User: Which surface of Coenzyme PQQ synthesis D, from Thermoanaerobacteraceae, does this antibody Fv cover?

Target: MAKKNNNFMLYVPIHSKKLMWEENDNIVKLLFRHDKIVERLVRLFIKRPKITTIELDEIGSTVWKLIDGKRTVYDIGIKLKEVYGDKAEPTYDRLNKYLRYLHQNGWIRWRIQ

Starting Fv: VH: QVQLVQSGAEVKKPGASVKVSCKGSGYTFTDYFMHWVRQAPGQRLEWIGEIQPITGKTKYNQKFKGRVTLTVDISASTAYMELSSLRSEDTAVYYCAREIPKGDFVALDIWGQGTLVTVSS VL: DVVMTQSPLSLPVTPGEPASISCRSSQSLQDLDGYNYLNWYLQKPGQSPQLLIYGASNRFSGVPDRFSGSGSGTDFTLKISRVEAEDVGVYYCMQDLFEPDTFGQGTKVEIK

The two are predicted to dock like this:
Amino acid sequence: MAKKNNNFMLYVPIHSKKLMWEENDNIVKLLFRHDKIVERLVRLFIKRPKITTIELDEIGSTVWKLIDGKRTVYDIGIKLKEVYGDKAEPTYDRLNKYLRYLHQNGWIRWRIQ
Amino acid sequence: QVQLVQSGAEVKKPGASVKVSCKGSGYTFTDYFMHWVRQAPGQRLEWIGEIQPITGKTKYNQKFKGRVTLTVDISASTAYMELSSLRSEDTAVYYCAREIPKGDFVALDIWGQGTLVTVSS
Amino acid sequence: DVVMTQSPLSLPVTPGEPASISCRSSQSLQDLDGYNYLNWYLQKPGQSPQLLIYGASNRFSGVPDRFSGSGSGTDFTLKISRVEAEDVGVYYCMQDLFEPDTFGQGTKVEIK
Repeated sequence: MAKKNNNFMLYVPIHSKKLMWEENDNIVKLLFRHDKIVERLVRLFIKRPKITTIELDEIGSTVWKLIDGKRTVYDIGIKLKEVYGDKAEPTYDRLNKYLRYLHQNGWIRWRIQ
Repeated sequence: QVQLVQSGAEVKKPGASVKVSCKGSGYTFTDYFMHWVRQAPGQRLEWIGEIQPITGKTKYNQKFKGRVTLTVDISASTAYMELSSLRSEDTAVYYCAREIPKGDFVALDIWGQGTLVTVSS
Repeated sequence: DVVMTQSPLSLPVTPGEPASISCRSSQSLQDLDGYNYLNWYLQKPGQSPQLLIYGASNRFSGVPDRFSGSGSGTDFTLKISRVEAEDVGVYYCMQDLFEPDTFGQGTKVEIK
């Protein structure tokens, strides 16, 4: 069934349940575990595989930390304007692109309602 | 063989603290989240919290606000749950459980044998 | 907290007969991509829980195919096509979309 609400500003992002992440000095790093099947094959032939990391920039890390399964996209944008003022402009254009990027990579989901 | 082995049963008085250990073996301890879940006699399972062993990052059920602390000792492949200011209603079996990713989901695939904590005066 | 409500709470069954357990959540467990964050666990007498079903309908490795999960949104069902003696125990649904994770009351399946 297609979505009933087409207003992206009312979407509520949530972090993917399988994703590990950490924060140091307000910078978020996403941590990716290897595929389970690949991990078993690697164990047979080579040493333990490494965890792959991706570091988010300052504003991206703040957005990530504001994703709590309760805030809408609109609410996150309001908080970004409060924290960064003009540095966050154009707030919703950038936020929407960023959140869609996170979703396309499977790092966030959209909560219904 | 993947397994979680917990410390033995504890008897405590109200107001005391308890620290339950959970040793993981047969897998890379830091690759998986660890959860803690309890079950009071005749009651449903109740989620206490989770910890990411590699980062130390935790999430807690707000019901236990300020009373529960989850930690890990990576070198010993052991997770710990400490519950303070114990009350009689904290009498329960406490489980550790490993979280695995399965496709787009997660689930608790391996559970420890459980640790009975009895709080009585 | 999301309330998980199971029915029935007690389910006596005759060996070889089907069994069906209902789980209802107080909020939708479905995201906009259609995923349902509902797991099923079995706790056999004297044992710790074991995973049966994840994501509403996916059987965990090693779980017999007589177990099946279905449903979406707020209404979910676990079915056992033919109950065996080893299937006795308490079945729990669990949601892990909303913090805190929450479990149903349990459904005790026993041989009558």

Reply: The modelled site spans strands, loops and a little of one helix, mixing lysines and arginines with hydrophobic side chains. All structures and binding effects here are computed, not measured. Numbering runs sequentially along each chain, without an antibody numbering scheme.

User: What happens on changing VH proline 101 to arginine?

Reply: Pro101 lies in CDR-H3. Its contacts are unknown because the starting Fv, our initial reference, cannot be placed reliably on the target. The substitution is predicted to be deleterious. Placement stays uncertain, leaving no structural explanation.

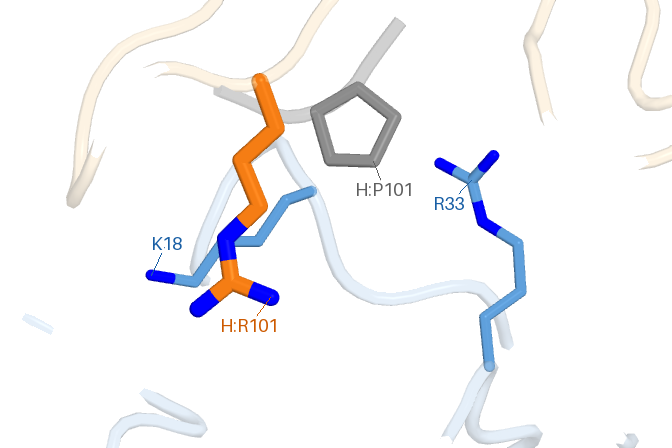
VH proline 101 to arginine, with the old side chain gray, the new one orange, and target Lys18 and Arg33 blue. Only one of the repeated predictions is pictured each time, with dashes for its possible hydrogen bonds; only those that persist from model to model count as bonds in the text.

User: And VL phenylalanine 98 to tyrosine?

Reply: This adds a hydroxyl to a CDR-L3 ring whose partners are undefined. The design is a poorer predicted binder, with no dependable geometry to show why.

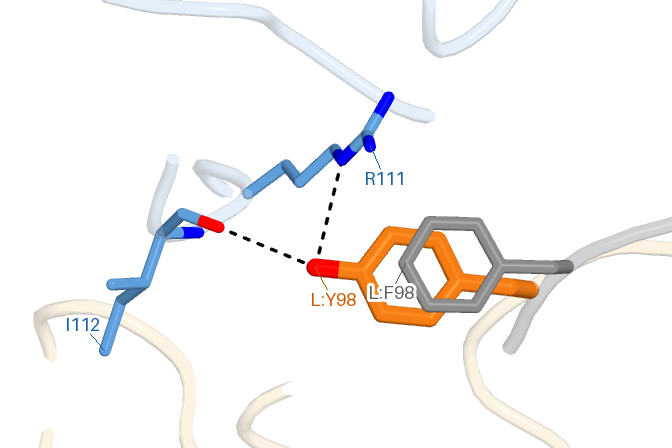
VL phenylalanine 98 to tyrosine, with target Arg111 and Ile112.

User: What about VL leucine 32 to phenylalanine?

Reply: Leu32, in CDR-L1, also has no assignable contacts yet. The modelled interaction gets weaker. The ring may fit less well, but the pose is too uncertain to tell.

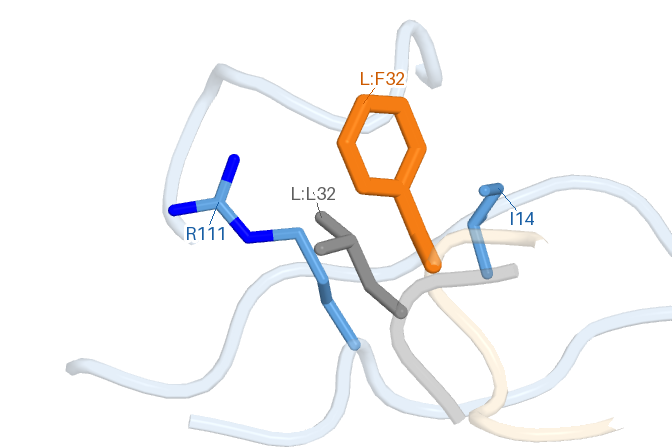
VL leucine 32 to phenylalanine, with the old binder laid onto the new pose and target Ile14 and Arg111 shown.

User: And VL leucine 32 to isoleucine?

Reply: This keeps the size of that same leucine but moves its branch, and is computed to be unfavorable. Placement remains unresolved, though both results suggest that leucine's shape matters. The starting Fv is still the reference.

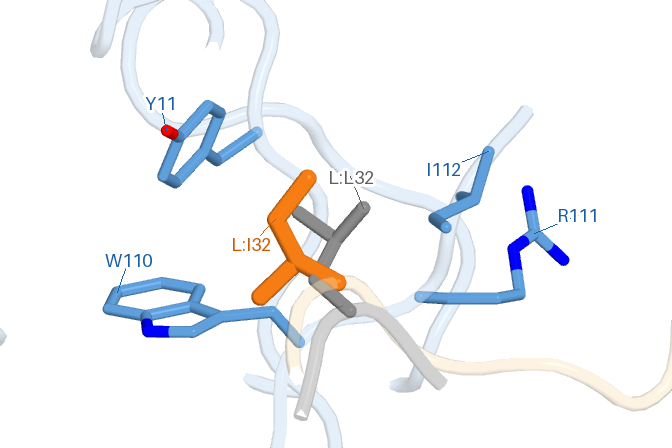
VL leucine 32 to isoleucine, with target Tyr11, Trp110, Arg111 and Ile112.

User: How does VH aspartate 31 to tryptophan fare?

Reply: Asp31 sits in CDR-H1, without established partners. The substitution is predicted to be roughly neutral and is not kept. Trp31 rests against target Arg43 and hydrogen bonds through its backbone to target Arg33, but these contacts bring no clear advantage.

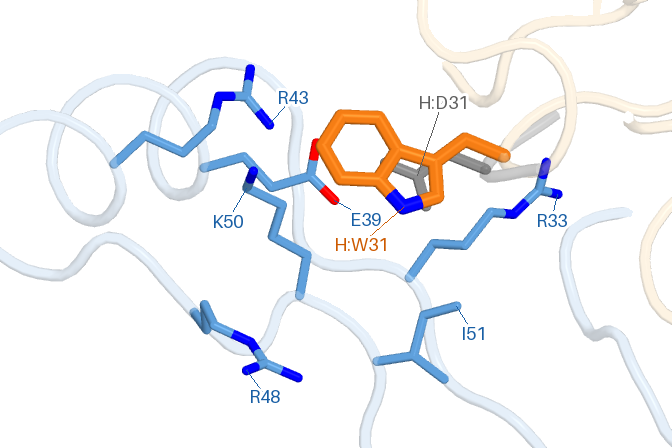
VH aspartate 31 to tryptophan, with target residues including Arg33 and Arg43.

User: What about VH threonine 28 to glutamate?

Reply: The contacts of Thr28, also in CDR-H1, are likewise unknown. This is predicted to be beneficial, and the design becomes the reference. Glu28 lies against target Lys50 and forms a salt bridge with it, so charge pairing plausibly helps.

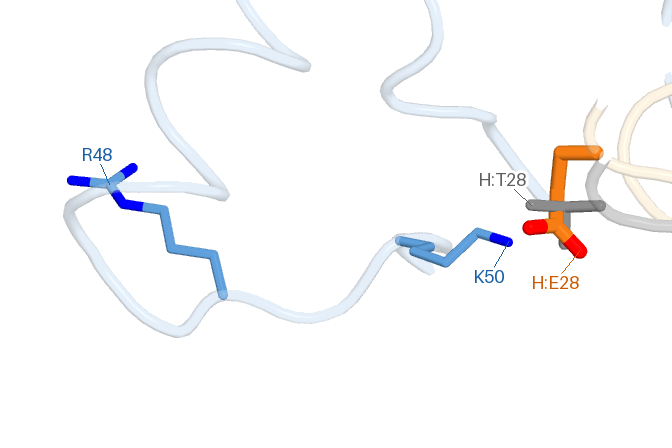
VH threonine 28 to glutamate, with target Arg48 and Lys50.

User: And VH glutamate 28 to tryptophan?

Reply: Glu28 has that packing and charge pairing with target Lys50. The modelled interaction is about unchanged, so glutamate stays. Trp28 contacts target Val42, Lys47, Arg48 and Pro49, while VH Asp31 gains a salt bridge to target Arg48. Together these may offset the lost pair.

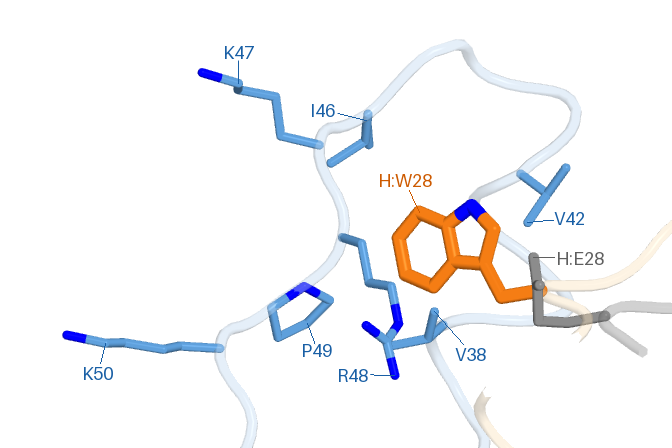
VH glutamate 28 to tryptophan, with target residues including Val42, Lys47, Arg48, Pro49 and Lys50.

User: What does VL leucine 97 to threonine do?

Reply: Leu97, in CDR-L3, only grazes target Ile14. The substitution is predicted to destabilize the complex. No reliable pose emerges, though a smaller, more polar residue may offer too little surface for packing.

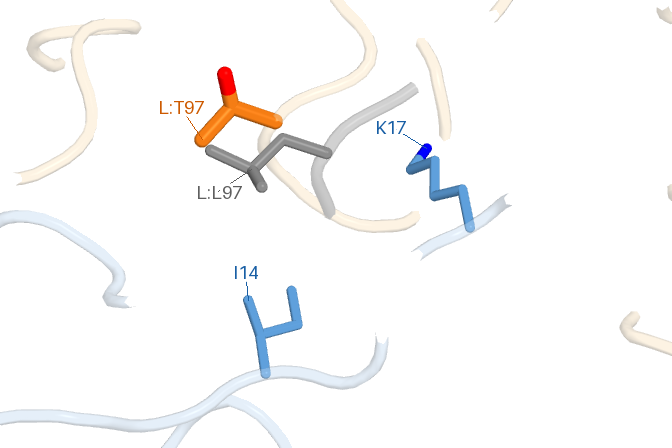
VL leucine 97 to threonine, with target Ile14 and Lys17.

User: And VL aspartate 33 to isoleucine?

Reply: Asp33, in CDR-L1, hydrogen bonds to target His103 and forms a salt bridge with target Arg109. The design is a far poorer predicted binder. Its placement is uncertain, but isoleucine's side chain can make neither interaction, which probably contributes.

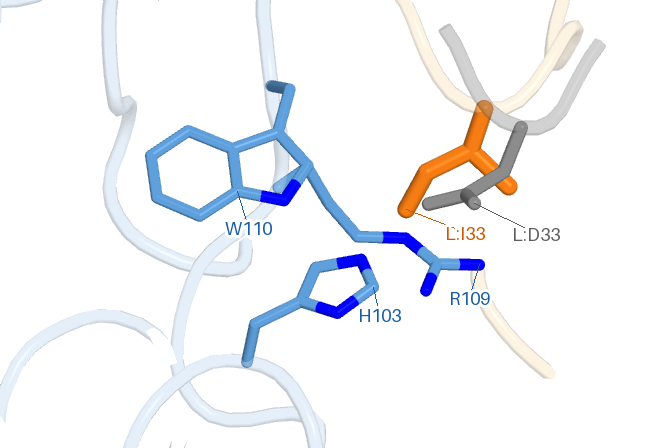
VL aspartate 33 to isoleucine, laid onto the earlier design's pose, with target His103, Arg109 and Trp110.

User: What about VL leucine 97 to tryptophan?

Reply: Leu97 again starts with only its marginal contact to target Ile14. The modelled interaction gets much stronger, and this design becomes the reference. Trp97 packs against target Ile14, Arg109 and Arg111, and its backbone hydrogen bonds to Arg111. The broad indole suits both aliphatic surfaces and arginine's flat charged group, and probably fills space that leucine and threonine cannot.

Contacts shift elsewhere too. VH Phe33 gains packing and VH Glu99 a salt bridge with target Lys18, and VH Lys57 hydrogen bonds to the backbone of target Trp21. VH Glu28, Thr55 and Pro101 lose packing against target Lys50, Glu22 and Lys18, respectively.

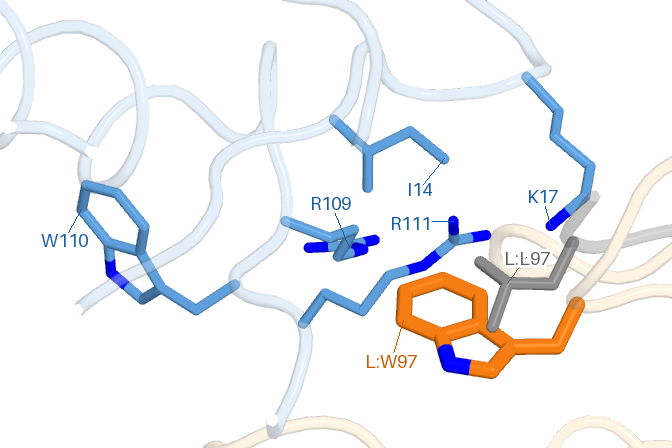
VL leucine 97 to tryptophan, with target Ile14, Lys17, Arg109, Trp110 and Arg111.

User: How does VL aspartate 33 to serine fare?

Reply: In this reference, Asp33 hydrogen bonds to target His103. The substitution is computed to be unfavorable. Ser33 scarcely reaches the histidine, VH Asp104 loses its hydrogen bond to the target Lys18 backbone, and VL Asp96 loses packing against target Lys17, although VH Glu28 gains a salt bridge to target Arg43. Taken with isoleucine, this suggests that the position needs aspartate's reach and polarity.

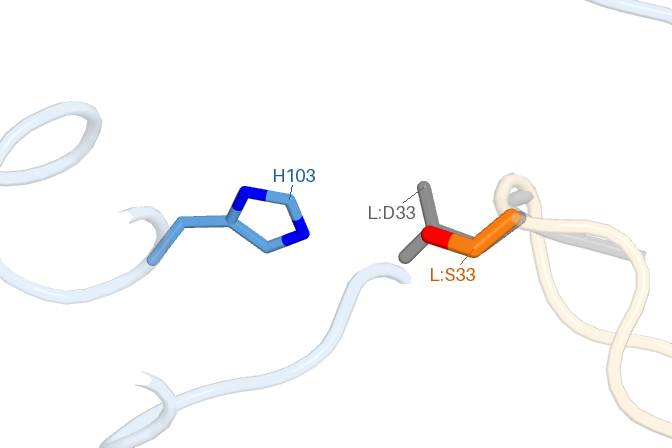
VL aspartate 33 to serine, with target His103.

User: And VH glutamate 99 to aspartate?

Reply: Glu99, in CDR-H3, packs against target Lys18 and forms a salt bridge with it. The substitution is predicted to stabilize the complex and joins the reference. Asp99 keeps both interactions, while VH Asp104 loses a hydrogen bond to target Ser16. The contacts do not explain the gain; perhaps the shorter side chain gives up less freedom on binding.

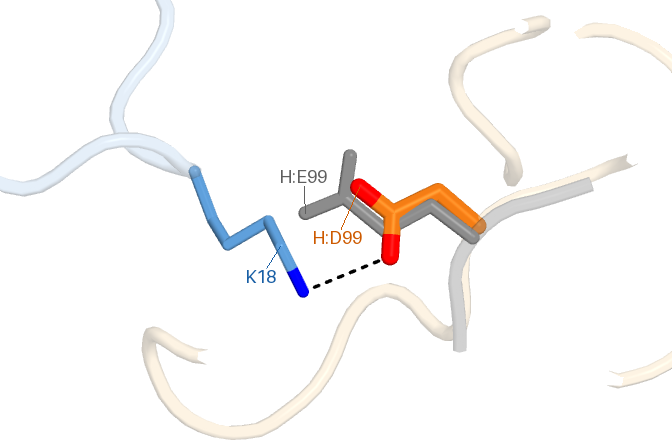
VH glutamate 99 to aspartate, with target Lys18.

User: What about VH aspartate 99 to isoleucine?

Reply: Asp99 holds target Lys18 through packing and charge. The substitution is predicted to be strongly deleterious. Ile99 keeps only the packing, and VH Asp104 loses packing and a hydrogen bond with target Lys17, plus its bond to the Lys18 backbone. The backbones of VH Lys102 and Gly103 gain hydrogen bonds to target Lys18, and VL Asp31 pairs with target Arg109, apparently without compensating. Lys18 probably needs an acidic partner here.

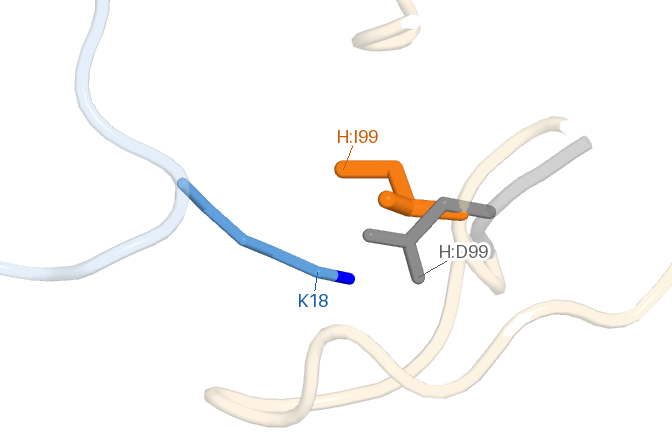
VH aspartate 99 to isoleucine, with target Lys18.

User: And VH aspartate 104 to isoleucine?

Reply: Asp104, in CDR-H3, lies against target Ser16 and Lys17 and forms a salt bridge with target Arg109. It hydrogen bonds to the backbones of target Lys17 and Lys18, and its own backbone bonds to Lys17. The modelled interaction gets weaker. Ile104 merely brushes Arg109, and VL Asp96 loses packing against Lys17. Target Arg109 gains salt bridges with VL Asp31 and Asp33 and packing from VL Tyr35, which suggests that the lost hydrogen bonds are harder to replace than the charge.

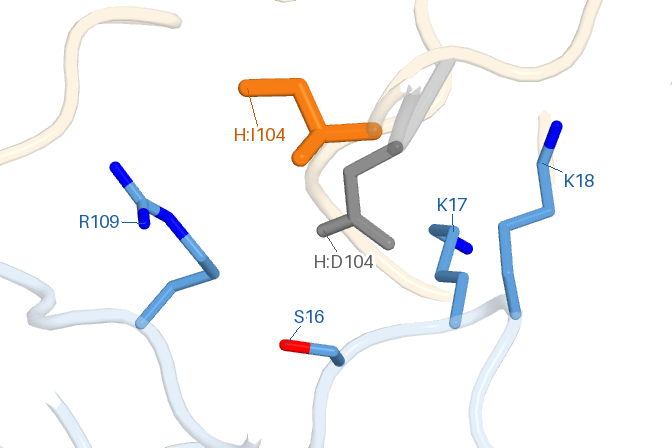
VH aspartate 104 to isoleucine, with target Ser16, Lys17, Lys18 and Arg109.

User: Which design ranks highest overall?

Reply: The one combining VH threonine 28 to glutamate, VL leucine 97 to tryptophan and VH glutamate 99 to aspartate. It is a far better predicted binder than the start, with a confidently modelled interface.

Final Fv: VH: QVQLVQSGAEVKKPGASVKVSCKGSGYEFTDYFMHWVRQAPGQRLEWIGEIQPITGKTKYNQKFKGRVTLTVDISASTAYMELSSLRSEDTAVYYCARDIPKGDFVALDIWGQGTLVTVSS VL: DVVMTQSPLSLPVTPGEPASISCRSSQSLQDLDGYNYLNWYLQKPGQSPQLLIYGASNRFSGVPDRFSGSGSGTDFTLKISRVEAEDVGVYYCMQDWFEPDTFGQGTKVEIK

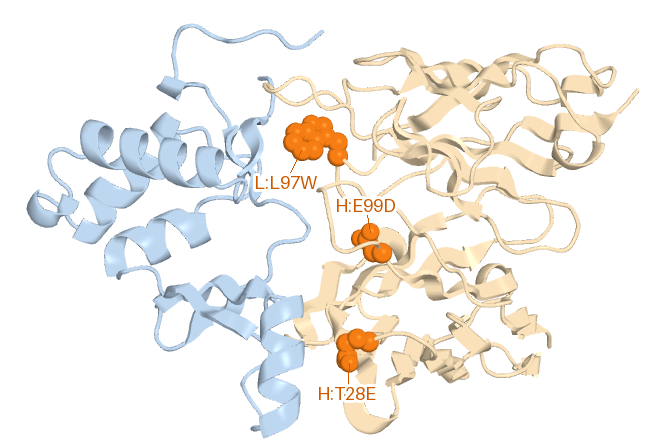
The whole final complex, with the target pale blue, the binder pale orange and side chains differing from the start as orange spheres.

User: What does this target want from a binder?

Reply: The predictions favor well-placed acids and a large aromatic. VL Trp97, which brings the largest gain, covers target Ile14, Arg109 and Arg111. VH Asp99 pairs with target Lys18, where the shorter acid is preferred. VH Asp104 secures the backbone of target Lys17 and Lys18, and VL Asp33 reaches target His103. VH Glu28 pairs with target Lys50, although tryptophan does about as well.

Leucine at VL 32 and phenylalanine at VL 98 are also favored, though their alternatives are compared only in the uncertain starting complex. In the final model, Leu32 nestles among target Lys4, Tyr11, Trp110 and Ile112, and Phe98 rests on target Arg111.

The predictions disfavor arginine at VH 101, threonine at VL 97, serine at VL 33 and isoleucine at VH 104, and above all isoleucine in place of aspartate at VL 33 or VH 99.